Biochemist: What surface does this minibinder cover? Its target is a GTP-binding protein from Oceanospirillales, possibly just one domain of it.

The target sequence is: MPVTNHDLHIDFPEMSEKITELKTHDRHFAKLYDEYNELDKEVRKIEEDVTPAADDTLDEKRMKRVQLKDELYAMLQKA

The 84-residue starting design is: MSVEELERELEELLRRFPRRKRRRFEYLLKLVRYVVEKEEAGNLSPSLIRDFEETVQSFRKSDSRETREFVELVMERLEARRRQ

Predicted structure:
């Protein structure tokens, strides 16, 4: 089963230029962007069976990923 | 049906399942609440829909019969709500 990449550029391709701009010029966005990518990487490792984890641990990380992406999306819409 | 009424119904459903499963099932309910709140605000993105569907499928593929049963009952409630 394929493991989905949740990269912001893939999820919001129409905002790719704005993502790059905010990452460069907004320290809060850059911090959250890095946290999001690290979390997504962590989740994908669990889904690929690279890192063993209990089901509730995976679901907790997925929820945090959802919330963080939503926060980043809100920042992109405002900019 | 309000988000609060839906949440109350789903919490009642949760109490019918073993206590050992409640922490994990509570995470699903939090995600459901989040999705419904975004839907009502007109802010439900295709990406959030995809994330929700991935979580549902994870529950559907669980080795636990209770987990698979719980997610189907949750989805039935959501579908019933949307038809209203």
């Amino acid at each position: 089963m394929p493991v989905t990449n949740h990269d912001l550029h893939i999820d919001f391709p129409e905002m790719s230029e704005k993502i790059t701009e905010l990452k460069t010029h907004d320290r809060h966005f850059a911090k959250l962007y890095d946290e999001y990518n690290e979390l997504d990487k962590e989740v994908r490792k669990i889904e690929e069976d690279v890192t063993p984890a209990a089901d509730d641990t995976l679901d907790e990380k997925r929820m945090k990923r959802v919330q963080l992406k939503d926060e980043l999306y809100a920042m992109l819409q405002k900019a | 049906m309000s988000v609060e009424e839906l949440e109350r119904e789903l919490e009642e459903l949760l109490r019918r399942f073993p206590r050992r499963k409640r922490r994990r099932f509570e995470y699903l309910l939090k995600l459901v609440r989040y999705v419904v709140e975004k839907e009502e605000a007109g802010n439900l993105s295709p990406s959030l829909i995809r994330d929700f569907e991935e979580t549902v499928q994870s529950f559907r593929k669980s080795d636990s019969r209770e987990t698979r049963e719980f997610v189907e009952l949750v989805m039935e409630r959501l579908e019933a709500r949307r038809r209203q």

Structural biologist: It mainly covers a helical face that runs from an acidic patch, target D55, D56, D59 and E60, through hydrophobic M63 and V66 to K69 and D70. Binder helix 2 follows that face, while helix 3 reaches target H6, D11 and F12. All structures and effects here come from a prediction model rather than measurement, so real binding may differ.

Biochemist: With the start as our working design, what does Q57E do?

Structural biologist: Binder Q57, in helix 3, has no stable target contact. Computed binding stays about level. Glutamate finds no partner either, which probably explains the indifference, and is not kept.

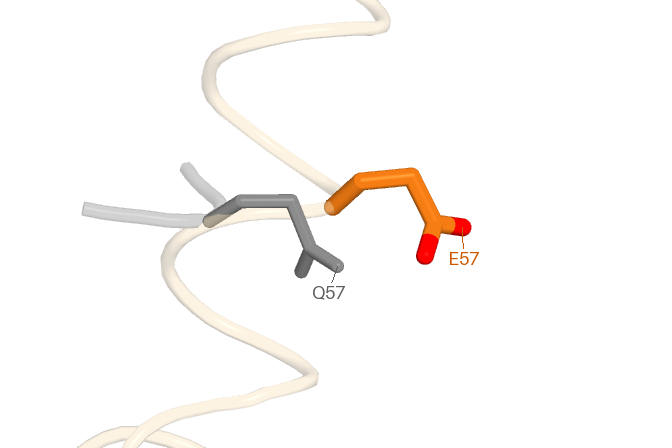
Binder Q57E, with the old side chain gray and the new one orange; target residues, blue in close-ups, are too distant to appear. Here and below, any dashes link polar atoms that lie close in one sampled model; a bond that most other predictions lack is treated as absent in the text.

Biochemist: And S58A, next door?

Structural biologist: The serine hydrogen-bonds to target R62. Predicted affinity is essentially unchanged. Alanine has no lasting contact, suggesting that the bond contributes little, and the working design stays as it is.

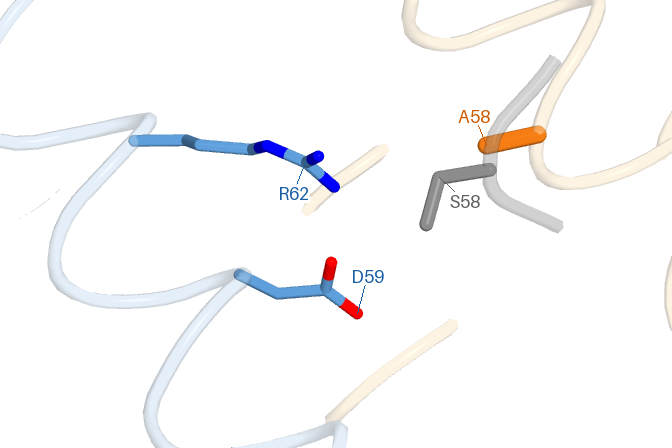
Binder S58A with target D59 and R62.

Biochemist: What about R24I, Y27F and K30R in helix 2?

Structural biologist: Binder R24 forms salt bridges with target D55 and D59, Y27 hydrogen-bonds to target E60, and K30 grazes target M63. The mutant is predicted to bind about as well and is set aside. I24 and R30 make only glancing contacts, but F27 lies against target D59, R62 and M63, perhaps offsetting the lost polar interactions.

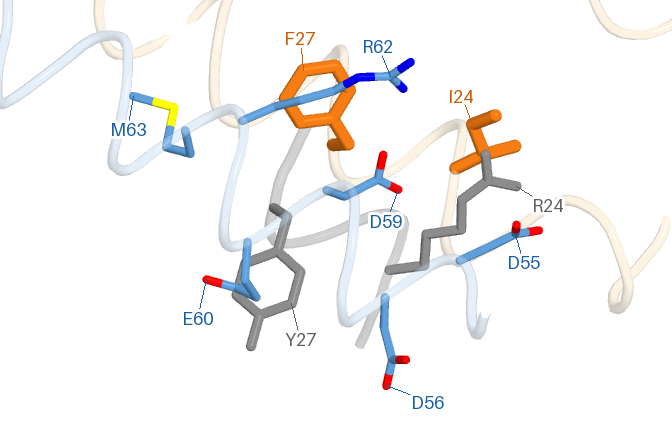
Binder Y27F and R24I with target D55, D59, E60, R62 and M63.

Biochemist: Does reversing a charge with K30E matter?

Structural biologist: The lysine only brushes target M63, and computed binding holds steady. Glutamate rests against that same methionine, so charge seems unimportant here. K30 stays.

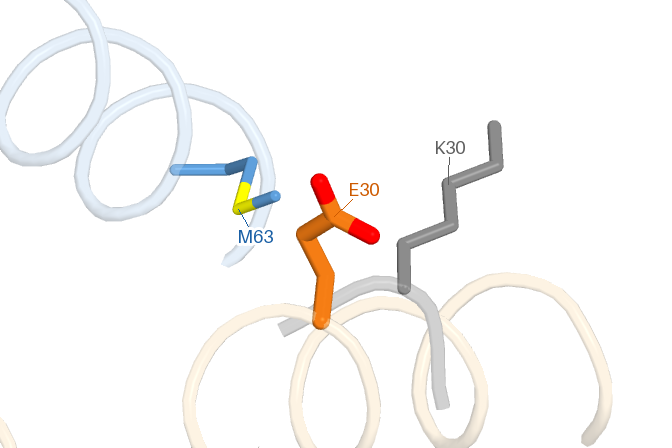
Binder K30E with target M63.

Biochemist: How do L31T, R50F and K61S fare together?

Structural biologist: Binder L31 covers target M63 and V66, R50 pairs with target D11, and K61 touches target M1. Predicted affinity decreases, so none is kept. The mutant cannot be placed reliably on the target. Small, polar threonine may suit the hydrophobic patch poorly, but the three effects are inseparable.

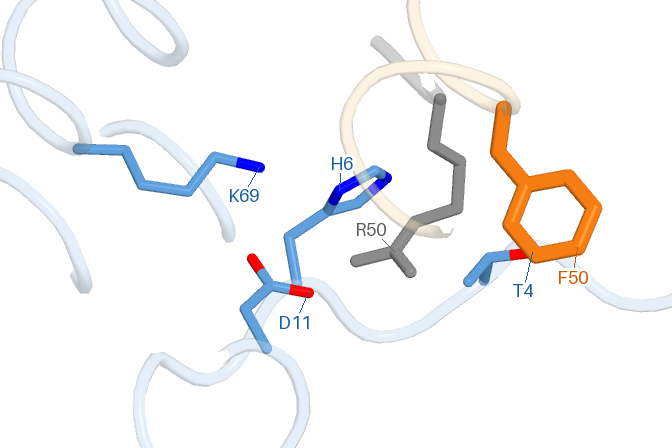
Binder R50F with target T4, H6, D11 and K69.

Biochemist: And Y34P with R50K and T55R?

Structural biologist: Binder Y34 lies across target M63, V66, Q67 and D70, hydrogen-bonding to the last. R50 pairs with target D11, while T55 has no regular partner. This mutant is predicted to bind more weakly and is dropped. Its placement is uncertain. Proline may disrupt helix 2, since it lacks the backbone hydrogen that helices use, though the other substitutions could contribute.

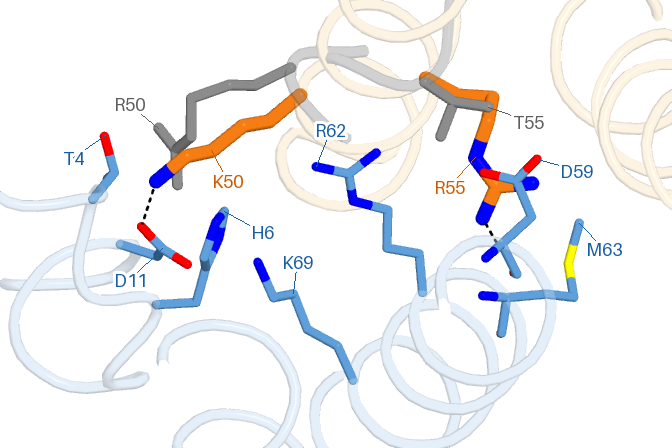
Binder R50K and T55R with target H6, D11, D59, R62 and K69.

Biochemist: What happens with R50H alone?

Structural biologist: The arginine bridges to target D11 but also sits near the like charge of target K69. Predicted affinity hardly moves, and R50 stays. Histidine only skims both residues, and the binder shifts. Binder R23 gains target D55 and P46 gains target Y73, while hydrogen bonds to target D70 and K69 disappear. Gains and losses may cancel.

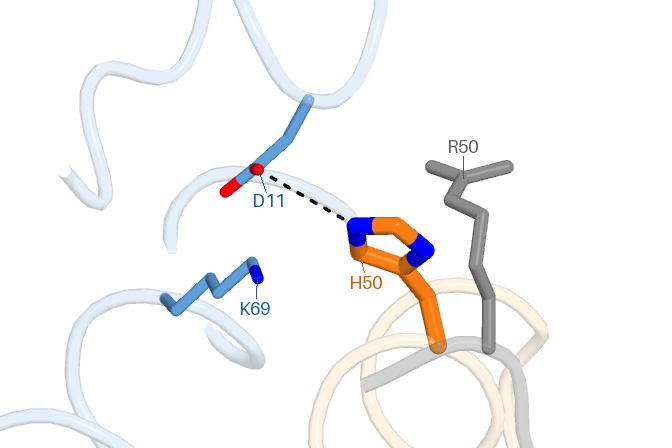
Binder R50H with target D11 and K69, the old binder overlaid on the new pose.

Biochemist: What about L31F, S47A and T55M?

Structural biologist: Binder L31 sits on target M63 and V66, S47 touches target F12 and hydrogen-bonds to target K69, and T55 lacks a steady contact. Computed binding goes up, and all three enter the working design. F31 covers the same hydrophobic pair, A47 nestles against target D11 and F12, and M55 reaches target D59 and R62. Fuller packing plausibly outweighs the lost hydrogen bond, although no single substitution can take the credit.

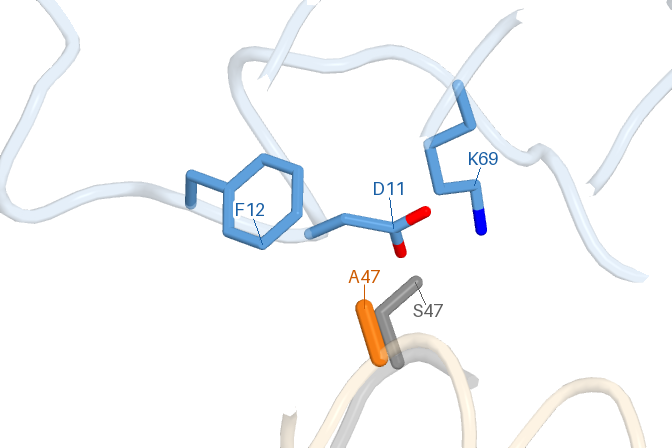
Binder S47A with target D11, F12 and K69.

Biochemist: And removing a hydroxyl with Y34F?

Structural biologist: The tyrosine now touches target M63, Q67 and D70, still hydrogen-bonding to D70. The mutant is predicted to bind more tightly, so F34 is carried forward. The ring loses that bond, keeps its neighbours and adds target V66. It may settle better onto the hydrophobic patch, and a hydrogen bond that competes with water is often worth little.

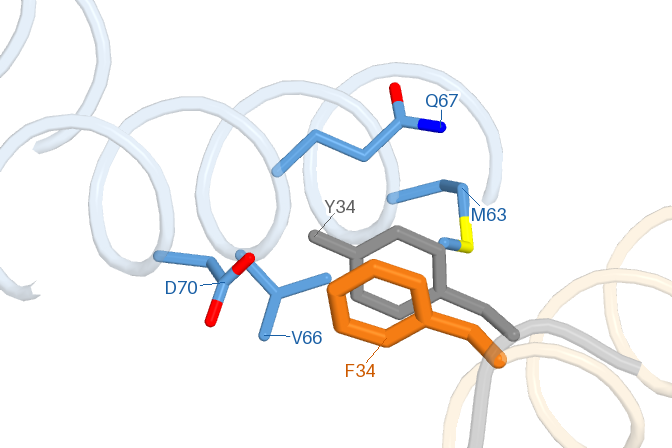
Binder Y34F with target M63, V66, Q67 and D70.

Biochemist: What do R50T, E54R and M55V do in helix 3?

Structural biologist: Binder R50 and E54 both hydrogen-bond to target H6 and form salt bridges with target D11 and R65, respectively. M55 leans on target D59 and R62. Predicted affinity decreases sharply, and the mutant is discarded. T50 and V55 lose steady contact, while R54 pairs with target D11 close to positive K69. The binder also shifts, pulling R24 from target D55 and D56, so the cost probably spreads across both helices.

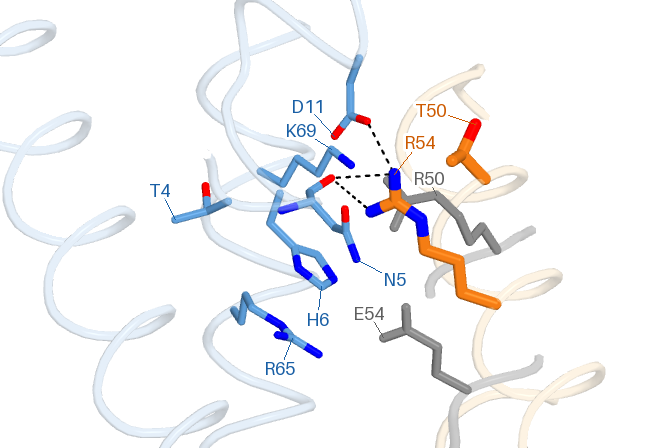
Binder E54R and R50T with target H6, D11, R65 and K69.

Biochemist: And E54R by itself?

Structural biologist: The glutamate engages target H6 and R65, despite lying near target E47. This substitution is expected to reduce affinity, so E54 stays. Arginine finds no stable partner. Losing the hydrogen bond and the negative charge opposite target R65 is the likely cost.

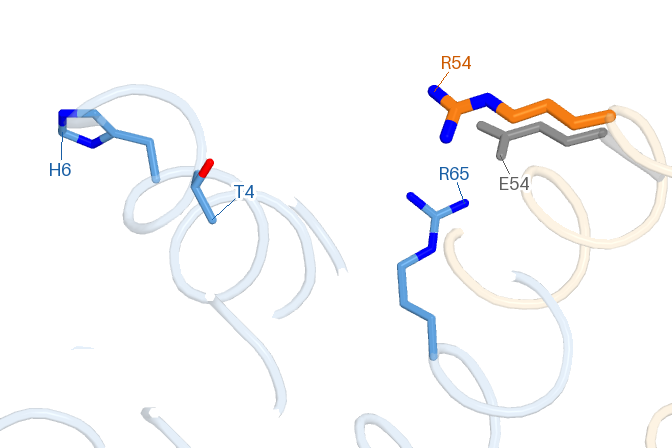
Binder E54R with target T4, H6 and R65.

Biochemist: How about R23L, R24Y and K38H?

Structural biologist: All three original residues form salt bridges: R23 with target D56, R24 with target D55 and D59, and K38 with target D70. Computed binding goes down steeply, and none is retained. No dependable arrangement emerges, so new contacts are unknown. Stripping positive charge from both ends of helix 2 probably spoils its match to the acidic surface.

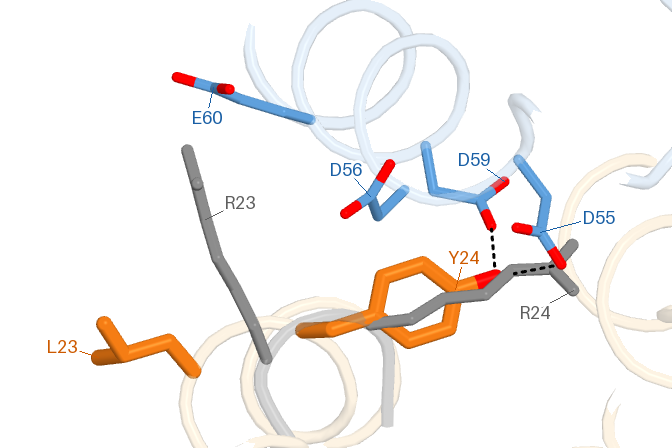
Binder R24Y and R23L with target D55, D56, D59 and E60.

Biochemist: What follows from K21H, Y27I and K61R?

Structural biologist: Binder Y27 rests against target D56, D59 and E60, and neither lysine currently has a steady partner. Predicted affinity increases, making this the working design. I27 keeps those neighbours, R61 touches target M1, and H21 remains unengaged. Binder R23 also gains a salt bridge to target E60. The smaller isoleucine might make room for it, but that substitution is not isolated.

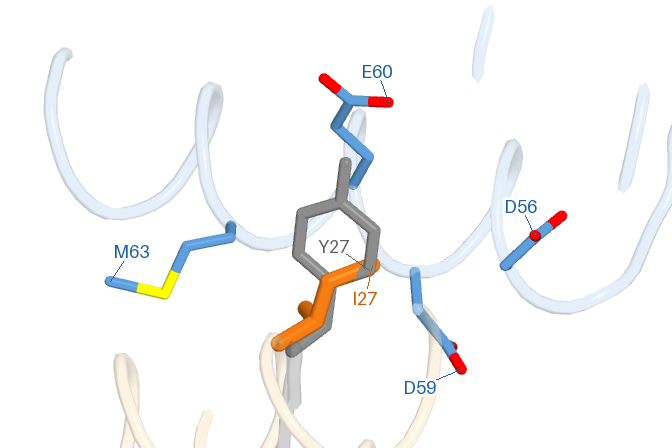
Binder Y27I with target D56, D59, E60 and M63.

Biochemist: What does R24N do on its own?

Structural biologist: The arginine lies along target D55, D56 and D59, with salt bridges to D55 and D59. The mutant is predicted to bind worse, so R24 remains. Asparagine touches only target D56, and binder I27 loses its contact there. A short, neutral side chain seems unable to span the acidic patch.

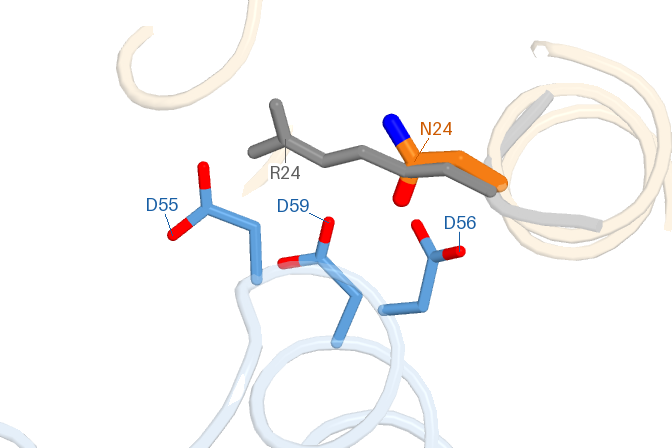
Binder R24N with target D55, D56 and D59.

Biochemist: And N43K, T67K and R82L?

Structural biologist: Binder N43, in a loop, just reaches target Q77, while T67 and R82, in helix 4, have no consistent contacts. Computed binding goes down a long way, and all three are left behind. K43 and L82 have no stable partners, K67 gains a salt bridge to target D59, and binder I27 loses target D56. These contacts do not explain so large a drop.

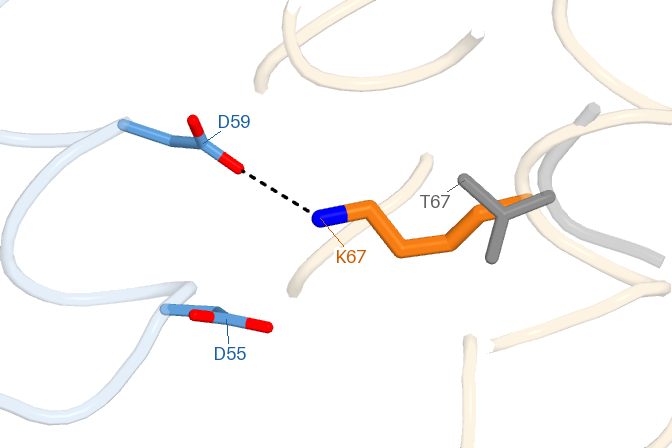
Binder T67K with target D55 and D59.

Biochemist: What about shortening a side chain with K30S?

Structural biologist: The lysine still makes only marginal contact with target M63. Predicted affinity is much the same, and K30 stays. Serine grazes that methionine too, so, as with glutamate, the position looks tolerant.

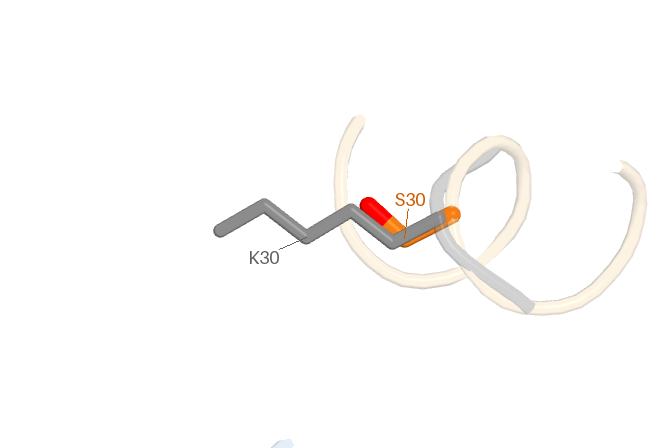
Binder K30S, with no target residue near enough to draw.

Biochemist: And R50V?

Structural biologist: The arginine has its salt bridge to target D11. Computed binding shows no real change, so the working design stands. Valine merely brushes target H6. Together with the histidine mutant, this suggests that the bridge is dispensable.

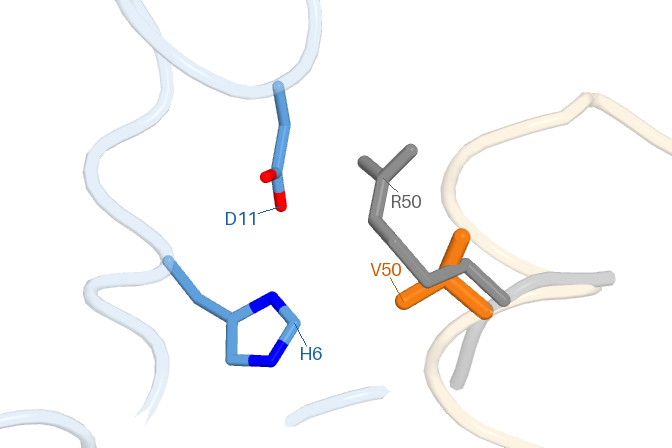
Binder R50V with target H6 and D11.

Biochemist: How does the mutant with R24H, A47L and R50N compare?

Structural biologist: Binder R24 bridges target D55 and D59, A47 sits against target D11 and F12, and R50 pairs with target D11. The combination is expected to reduce affinity and is not adopted. H24 still touches the acidic patch but trades its salt bridges for a hydrogen bond to target D59. L47 keeps alanine's neighbours, N50 disengages, and binder R23 loses its packing against target D56. Lost charge at position 24 is a plausible cause, though not a separable one.

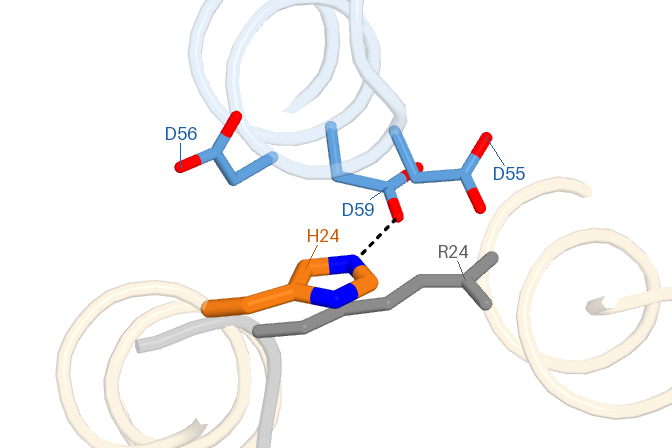
Binder R24H with target D55, D56 and D59.

Biochemist: What does S45T do?

Structural biologist: This serine, in the loop before helix 3, lightly touches target F12. The mutant is predicted to bind better and becomes the working design. Threonine rests against target Y73, and its extra methyl group probably extends the packing at this edge.

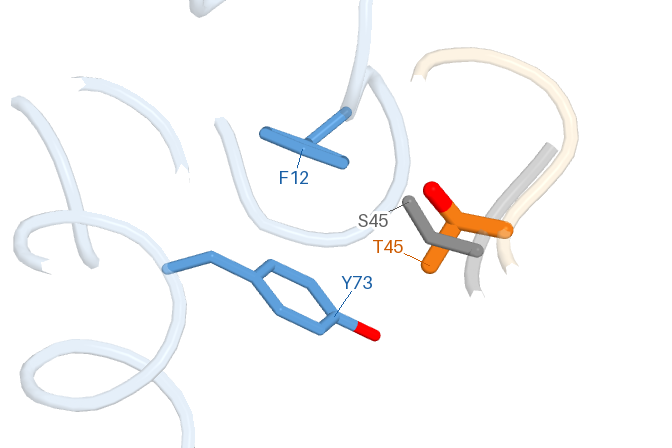
Binder S45T with target F12 and Y73.

Biochemist: Which design comes out best overall?

Structural biologist: The one carrying K21H, Y27I, L31F, Y34F, S45T, S47A, T55M and K61R. It is predicted to bind far more tightly than the start, with a confidently modelled interface.

Its sequence is: MSVEELERELEELLRRFPRRHRRRFEILLKFVRFVVEKEEAGNLTPALIRDFEEMVQSFRRSDSRETREFVELVMERLEARRRQ

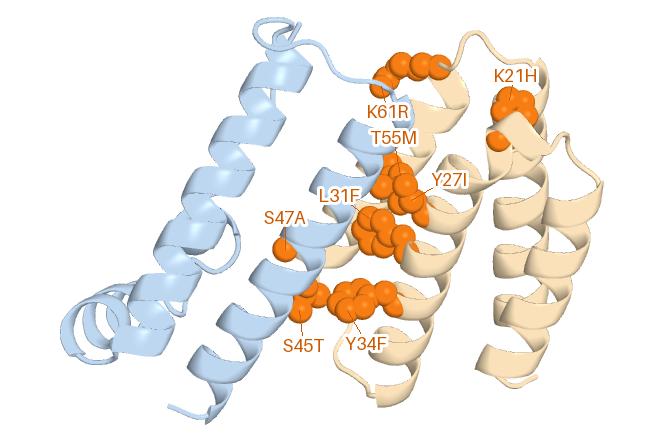
The whole final complex, with the target pale blue, the binder pale orange and side chains that differ from the start as orange spheres.

Biochemist: So what does this target want from a binder?

Structural biologist: The predictions favor a hydrophobic centre flanked by matching charges. Binder F31 and F34 cover target M63 and V66, with phenylalanine preferred to tyrosine at 34. Arginines at binder 23 and 24 face the acidic patch, and binder K38 meets target D70. In helix 3, acidic E54 suits target H6 and R65, while binder D51, never varied, engages target H6 and K69. Threonine at binder 45 adds contact with target Y73. Nonpolar binder I27, A47 and M55 fill out the interface, although their support, like that for F31, comes only from combined substitutions.

Binder positions 30, 50, 57 and 58 tolerate the single substitutions tried. The predictions argue against reversing the charge at 54 or giving up arginine at 24 without compensating contacts. More tentatively, they discourage proline within helix 2 and a small polar residue over the hydrophobic centre.